# Mutating a minibinder against a gene transfer agent protein

The target was a gene transfer agent protein from Alphaproteobacteria.

Target sequence: MNEHVAFFGDGERTFALTPDLIIELERKTGAGIGSLCLRFPEGNFRHAELVEIIRLSLIGGGTTPKEAAALADTYAAKRPLTEPFPIAVAVLQAVWSGTPAPTTEGQALPNG

Starting binder sequence: GPMTRAQRPTQNTARTFMRYAEEFTALLESGDFTDADLESARELLVFAEIFRKYLVLEGFSEADRREYADVLRRLREAIERAEAAR

All structures and binding changes described here were predicted by a computational model, not measured.

## The rim of the interface

Round 1 tried E58S, on the binder's second helix, and predicted binding was essentially unchanged. The glutamate had rested against target T82, whereas the shorter serine found no lasting partner. That contact evidently contributed little, and the starting design remained the incumbent.

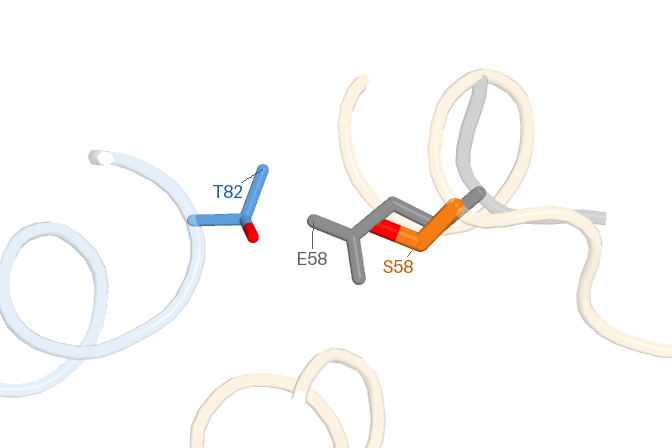
E58S beside target T82, with the old side chain in gray, the new one in orange and the target residue in blue. Here and below, any dashes link polar atoms that lie close in one sampled model; the description keeps to bonds found in a majority of the models.

In round 2, F24W on the first helix was predicted to strengthen binding. Both aromatic side chains lay against target P100. Proline rings pair well with aromatic faces, so the broader indole may have covered this one more fully. Elsewhere, binder R5 no longer sat near the similarly charged target R79, though the contacts did not show whether that mattered. The mutation was carried forward in the new incumbent.

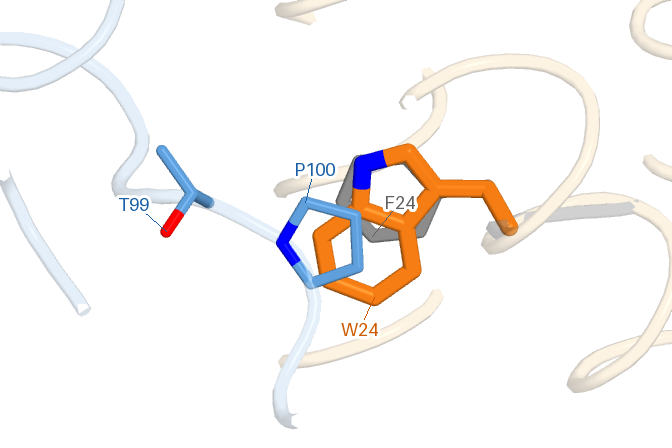
F24W with target T99 and P100.

K53Y, on the second helix, came in round 3 and was predicted to impair binding severely. The lysine had formed a salt bridge with target E42; with tyrosine there, the binder could not be placed reliably. A neutral, bulky ring cannot offer a carboxylate the same charge pairing, which probably accounted for at least part of the loss. The incumbent kept K53.

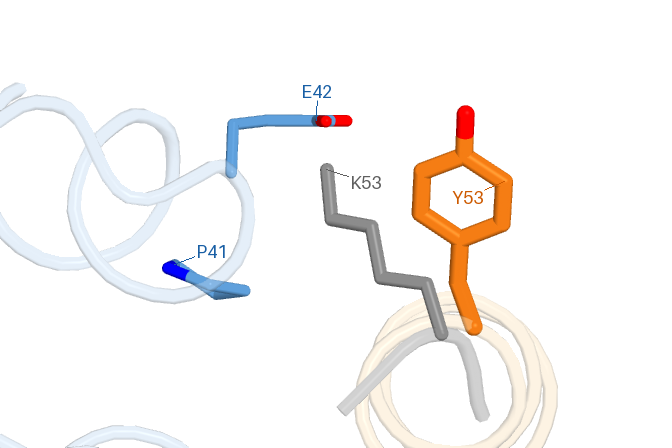
K53Y laid onto the earlier design's pose, near target P41 and E42.

## The first helix along the target's helical surface

Round 4 introduced T10V, which left predicted binding about where it was. The threonine had only grazed target T82 and P86, while valine, similar in shape but nonpolar, settled against P86. Binder R5 also came to lie against target E83 and R79, bringing the two positive charges close again. These changes may have been minor or may have offset one another, and the mutation was not retained.

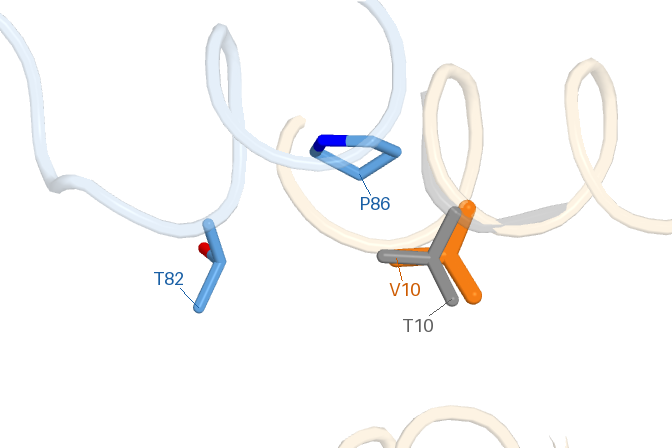
T10V alongside target T82 and P86.

With F17W in round 5, binding was predicted to weaken sharply. The phenylalanine had nestled against V89, A90 and Q93, which span neighbouring turns of a target helix. The tryptophan variant gave no dependable bound arrangement, so its contacts could not be read. A plausible interpretation was that the patch fitted a phenyl ring closely and had no room for an indole. F17 stayed.

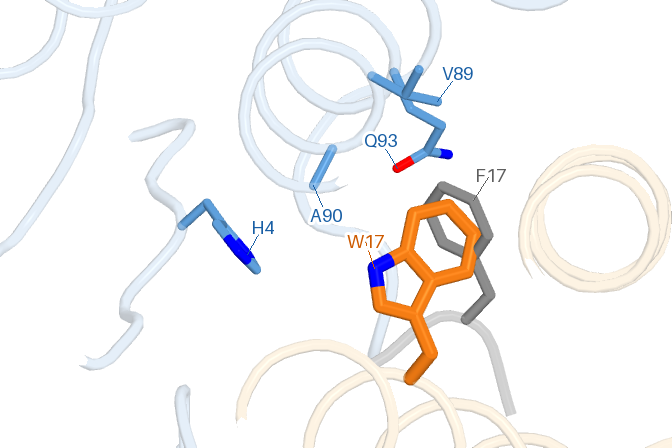
F17W among target H4, V89, A90 and Q93.

Round 6 tested F17M at the same site, and it too was predicted to impair binding greatly. Methionine still reached target Q93 but gave up V89 and A90, the nonpolar part of the patch. With both a larger aromatic and a flexible hydrophobe faring badly, the site seemed to depend on phenylalanine's particular shape. The incumbent was unchanged.

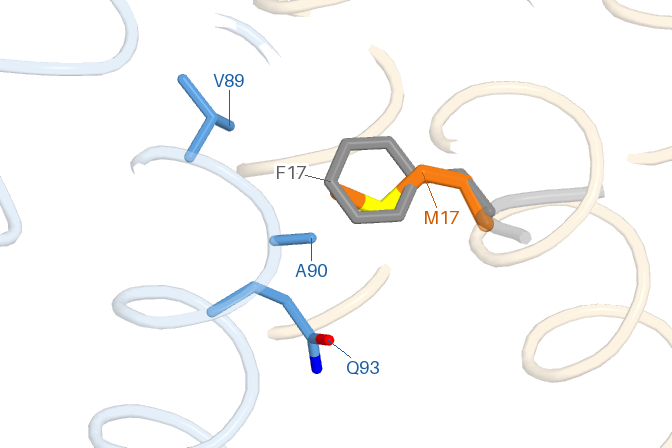
F17M facing target V89, A90 and Q93.

R19N, further along the first helix, was predicted to weaken binding in round 7. Neither arginine nor asparagine made a persistent contact with the target, so the contacts did not explain the result. Asparagine is generally a poorer helix former, which made an effect on the binder's own fold conceivable. The arginine was kept.

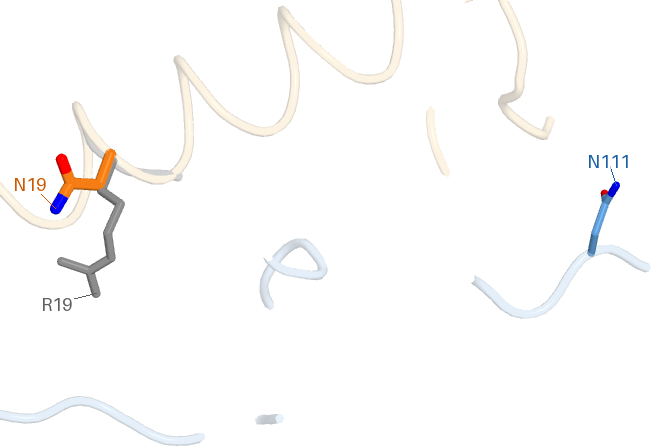
R19N shown with target N111.

## Around target Q93 and its helix

In round 8, the second-helix mutation L44V was predicted to impair binding. Leucine had leaned on target Q93, but valine merely brushed that residue and target S97. Being one carbon shorter, it probably could not fill the space between the helices, and its branching next to the backbone also suits a helix less well. The incumbent retained L44.

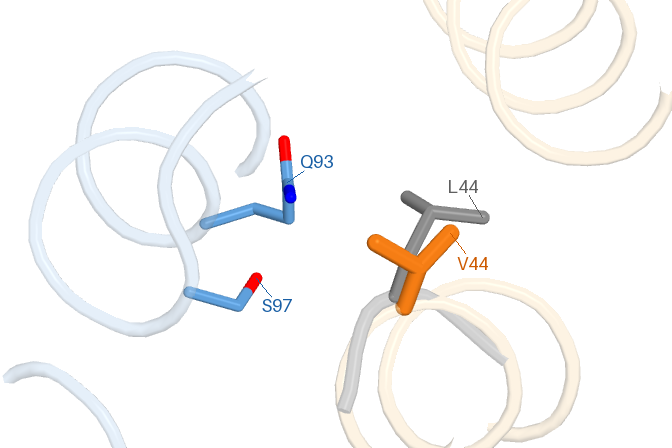
L44V opposite target Q93 and S97.

Round 9 returned to the first helix with Y20R, which was predicted to weaken binding. The tyrosine had lain across target Q93, T99 and P100. Arginine stayed against T99 and made hydrogen bonds to target Q93 and to the backbone of target E3 and A90. Other contacts appeared as well: binder T13 met target A90, binder T16 hydrogen-bonded to target H4, and binder S40 pressed against target S97.

These additions apparently did not make up for losing the ring's packing on the target's Q93 and P100. A flexible, charged side chain must give up water and freedom of movement to form such bonds, so a busier interface need not be a better one. Y20 was kept.

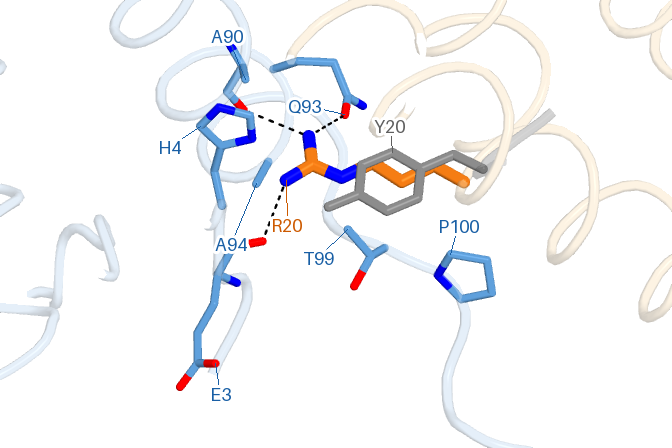
Y20R surrounded by target residues including E3, A90, Q93, T99 and P100.

F47L, in the middle of the second helix, was predicted to impair binding drastically in round 10. The phenylalanine had bridged two helical stretches of the target, touching C37 and P41 on one side and L92, Q93 and W96 on the other. With leucine, the model reached no trustworthy placement of the binder. The smaller, nonplanar side chain presumably underfilled this largely hydrophobic pocket, and the mutation was dropped.

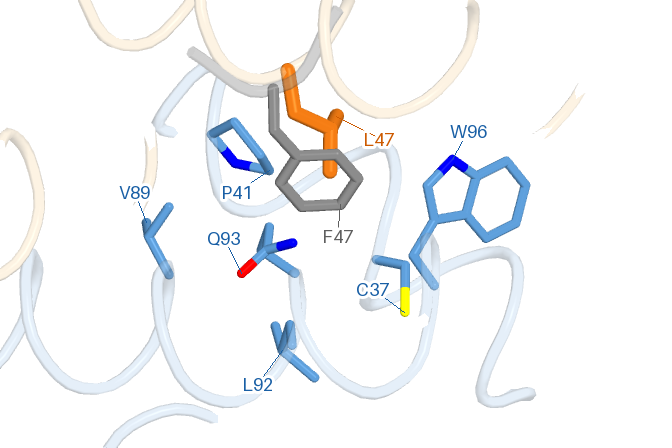
F47L amid target C37, P41, V89, L92, Q93 and W96.

One helical turn away, round 11 made F51L, and binding was predicted to weaken by a wide margin. Binder F51 had covered target P86 and V89, whereas the leucine variant's position on the target was uncertain. As at binder position 47, being nonpolar did not appear sufficient; the ring's reach and flat face probably mattered. The incumbent stood.

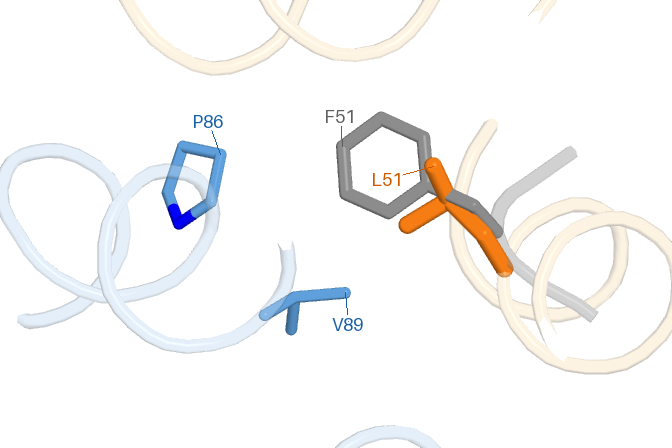
F51L next to target P86 and V89.

## The target's P100 loop and N-terminal strand

E23Q, on the first helix, made no appreciable difference to predicted binding in round 12. Glutamine rested on target P100 just as glutamate had. The two are nearly the same size, which suggested that this contact used the body of the side chain and had little need of its charge. The mutation was not adopted.

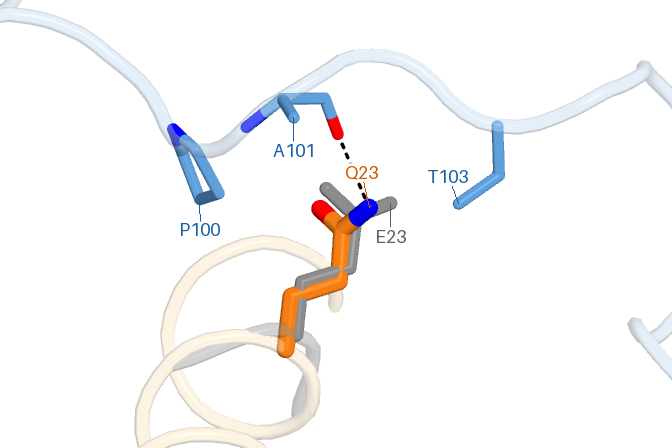
E23Q near target P100, A101 and T103.

Round 13 placed N12S earlier in that helix, and predicted binding held steady. The asparagine had hydrogen-bonded to the backbone of target V5 and touched target A6, both in a strand. Serine kept only the latter contact. Meanwhile, binder P9 reached target I87, binder T13 reached target A90, and binder T16 gained a hydrogen bond to target H4. Either those compensated or the original bond was worth little. The incumbent kept N12.

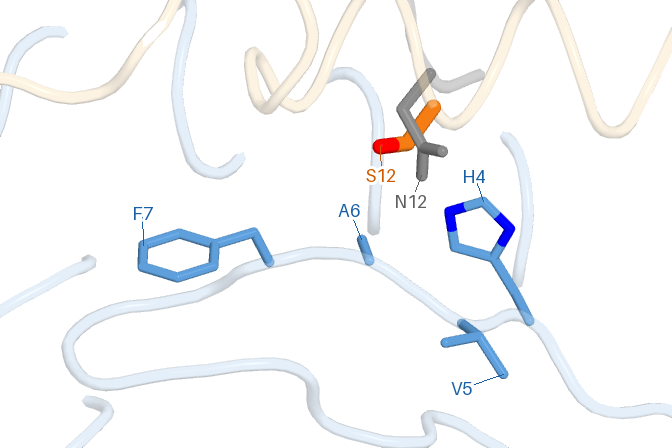
N12S against target H4, V5, A6 and F7.

N12V followed in round 14 and was likewise predicted to leave binding much the same. Valine preserved the contact with target A6, but its side chain cannot form a hydrogen bond, and no new contacts appeared elsewhere. This favoured the reading that the bond to target V5 was dispensable. Valine was not carried forward either.

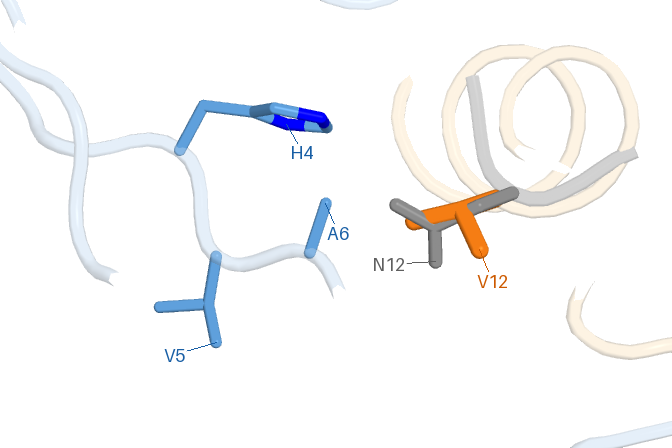
N12V against target H4, V5 and A6.

## The patch around target P86

In round 15, F51K on the second helix was predicted to impair binding severely. Where the ring had lain on target P86 and V89, the lysine variant yielded no convincing complex. Placing a charge against that nonpolar surface would probably be costly. However, leucine had also fared badly here, so loss of the ring was the simplest explanation common to both. F51 remained.

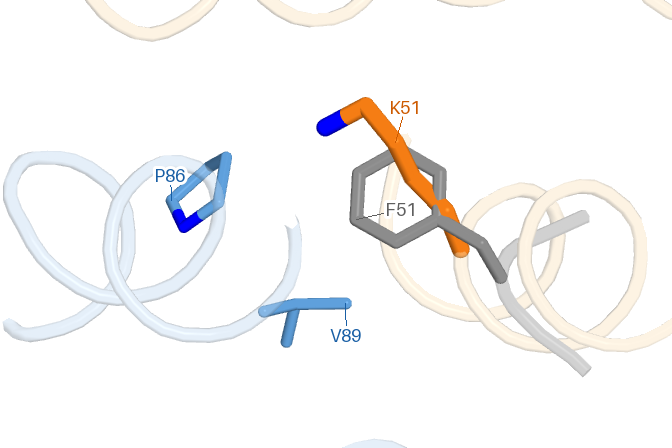
F51K beside target P86 and V89.

Round 16 brought P9S, near the start of the first helix, and it was predicted to improve binding. Proline had sat against target E83 and P86; serine kept both contacts and added a hydrogen bond to the backbone of target E83. That bond may have helped, as may relieving the helix of proline's rigid backbone.

The surroundings shifted too. Binder R5 hydrogen-bonded to the backbone of target G9 and lay against target E83, while again approaching the positive charge of target R79. Binder N12 lost its bond to target V5, binder T16 its packing against target H4, and binder F51 its contact with target V89. The gain therefore could not be assigned to a single interaction. This variant became the incumbent.

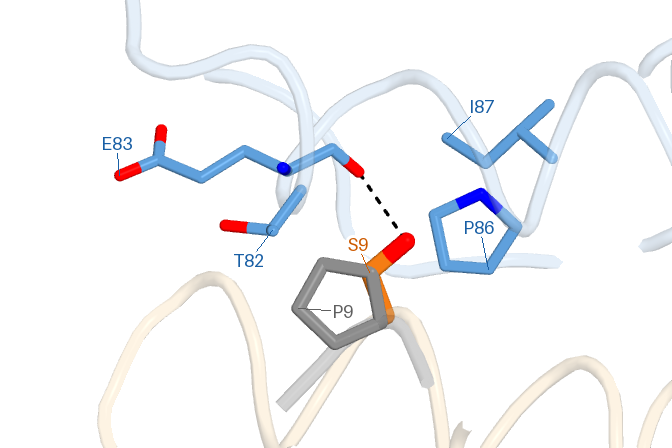
P9S with target T82, E83, P86 and I87.

## The interface as a whole

The best design carried P9S/F24W and was predicted to bind far more strongly than the starting one.

Final binder sequence: GPMTRAQRSTQNTARTFMRYAEEWTALLESGDFTDADLESARELLVFAEIFRKYLVLEGFSEADRREYADVLRRLREAIERAEAAR

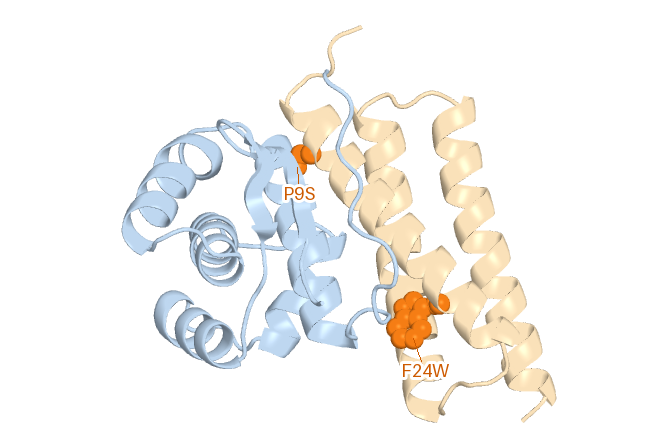
The whole final complex, with the target in pale blue, the binder in pale orange and the side chains changed by P9S/F24W as orange spheres.

Above all, the predictions favoured phenylalanine at three binder positions: F17 against target V89, A90 and Q93; F47 between target P41, L92, Q93 and W96; and F51 on target P86. Every replacement tried at these sites carried a large predicted penalty, including the hydrophobic ones. So did exchanging binder K53 for tyrosine, which argued for keeping a positive charge opposite target E42.

Around that core, the model preferred the reach of leucine at binder position 44 and a tyrosine ring at position 20, both against target Q93. It also favoured tryptophan at binder position 24, over the target's T99 and P100, and a small hydrogen-bonding serine at binder position 9, beside target E83. Binder positions 10, 12, 23 and 58 tolerated the substitutions tested.

The changes to avoid, according to these predictions, were reshaping the central phenylalanines, removing the salt-bridging lysine, shortening binder L44 and trading the ring of binder Y20 for arginine's hydrogen bonds. Asparagine at binder position 19 was also disfavoured, even though that position had no lasting contact with the target.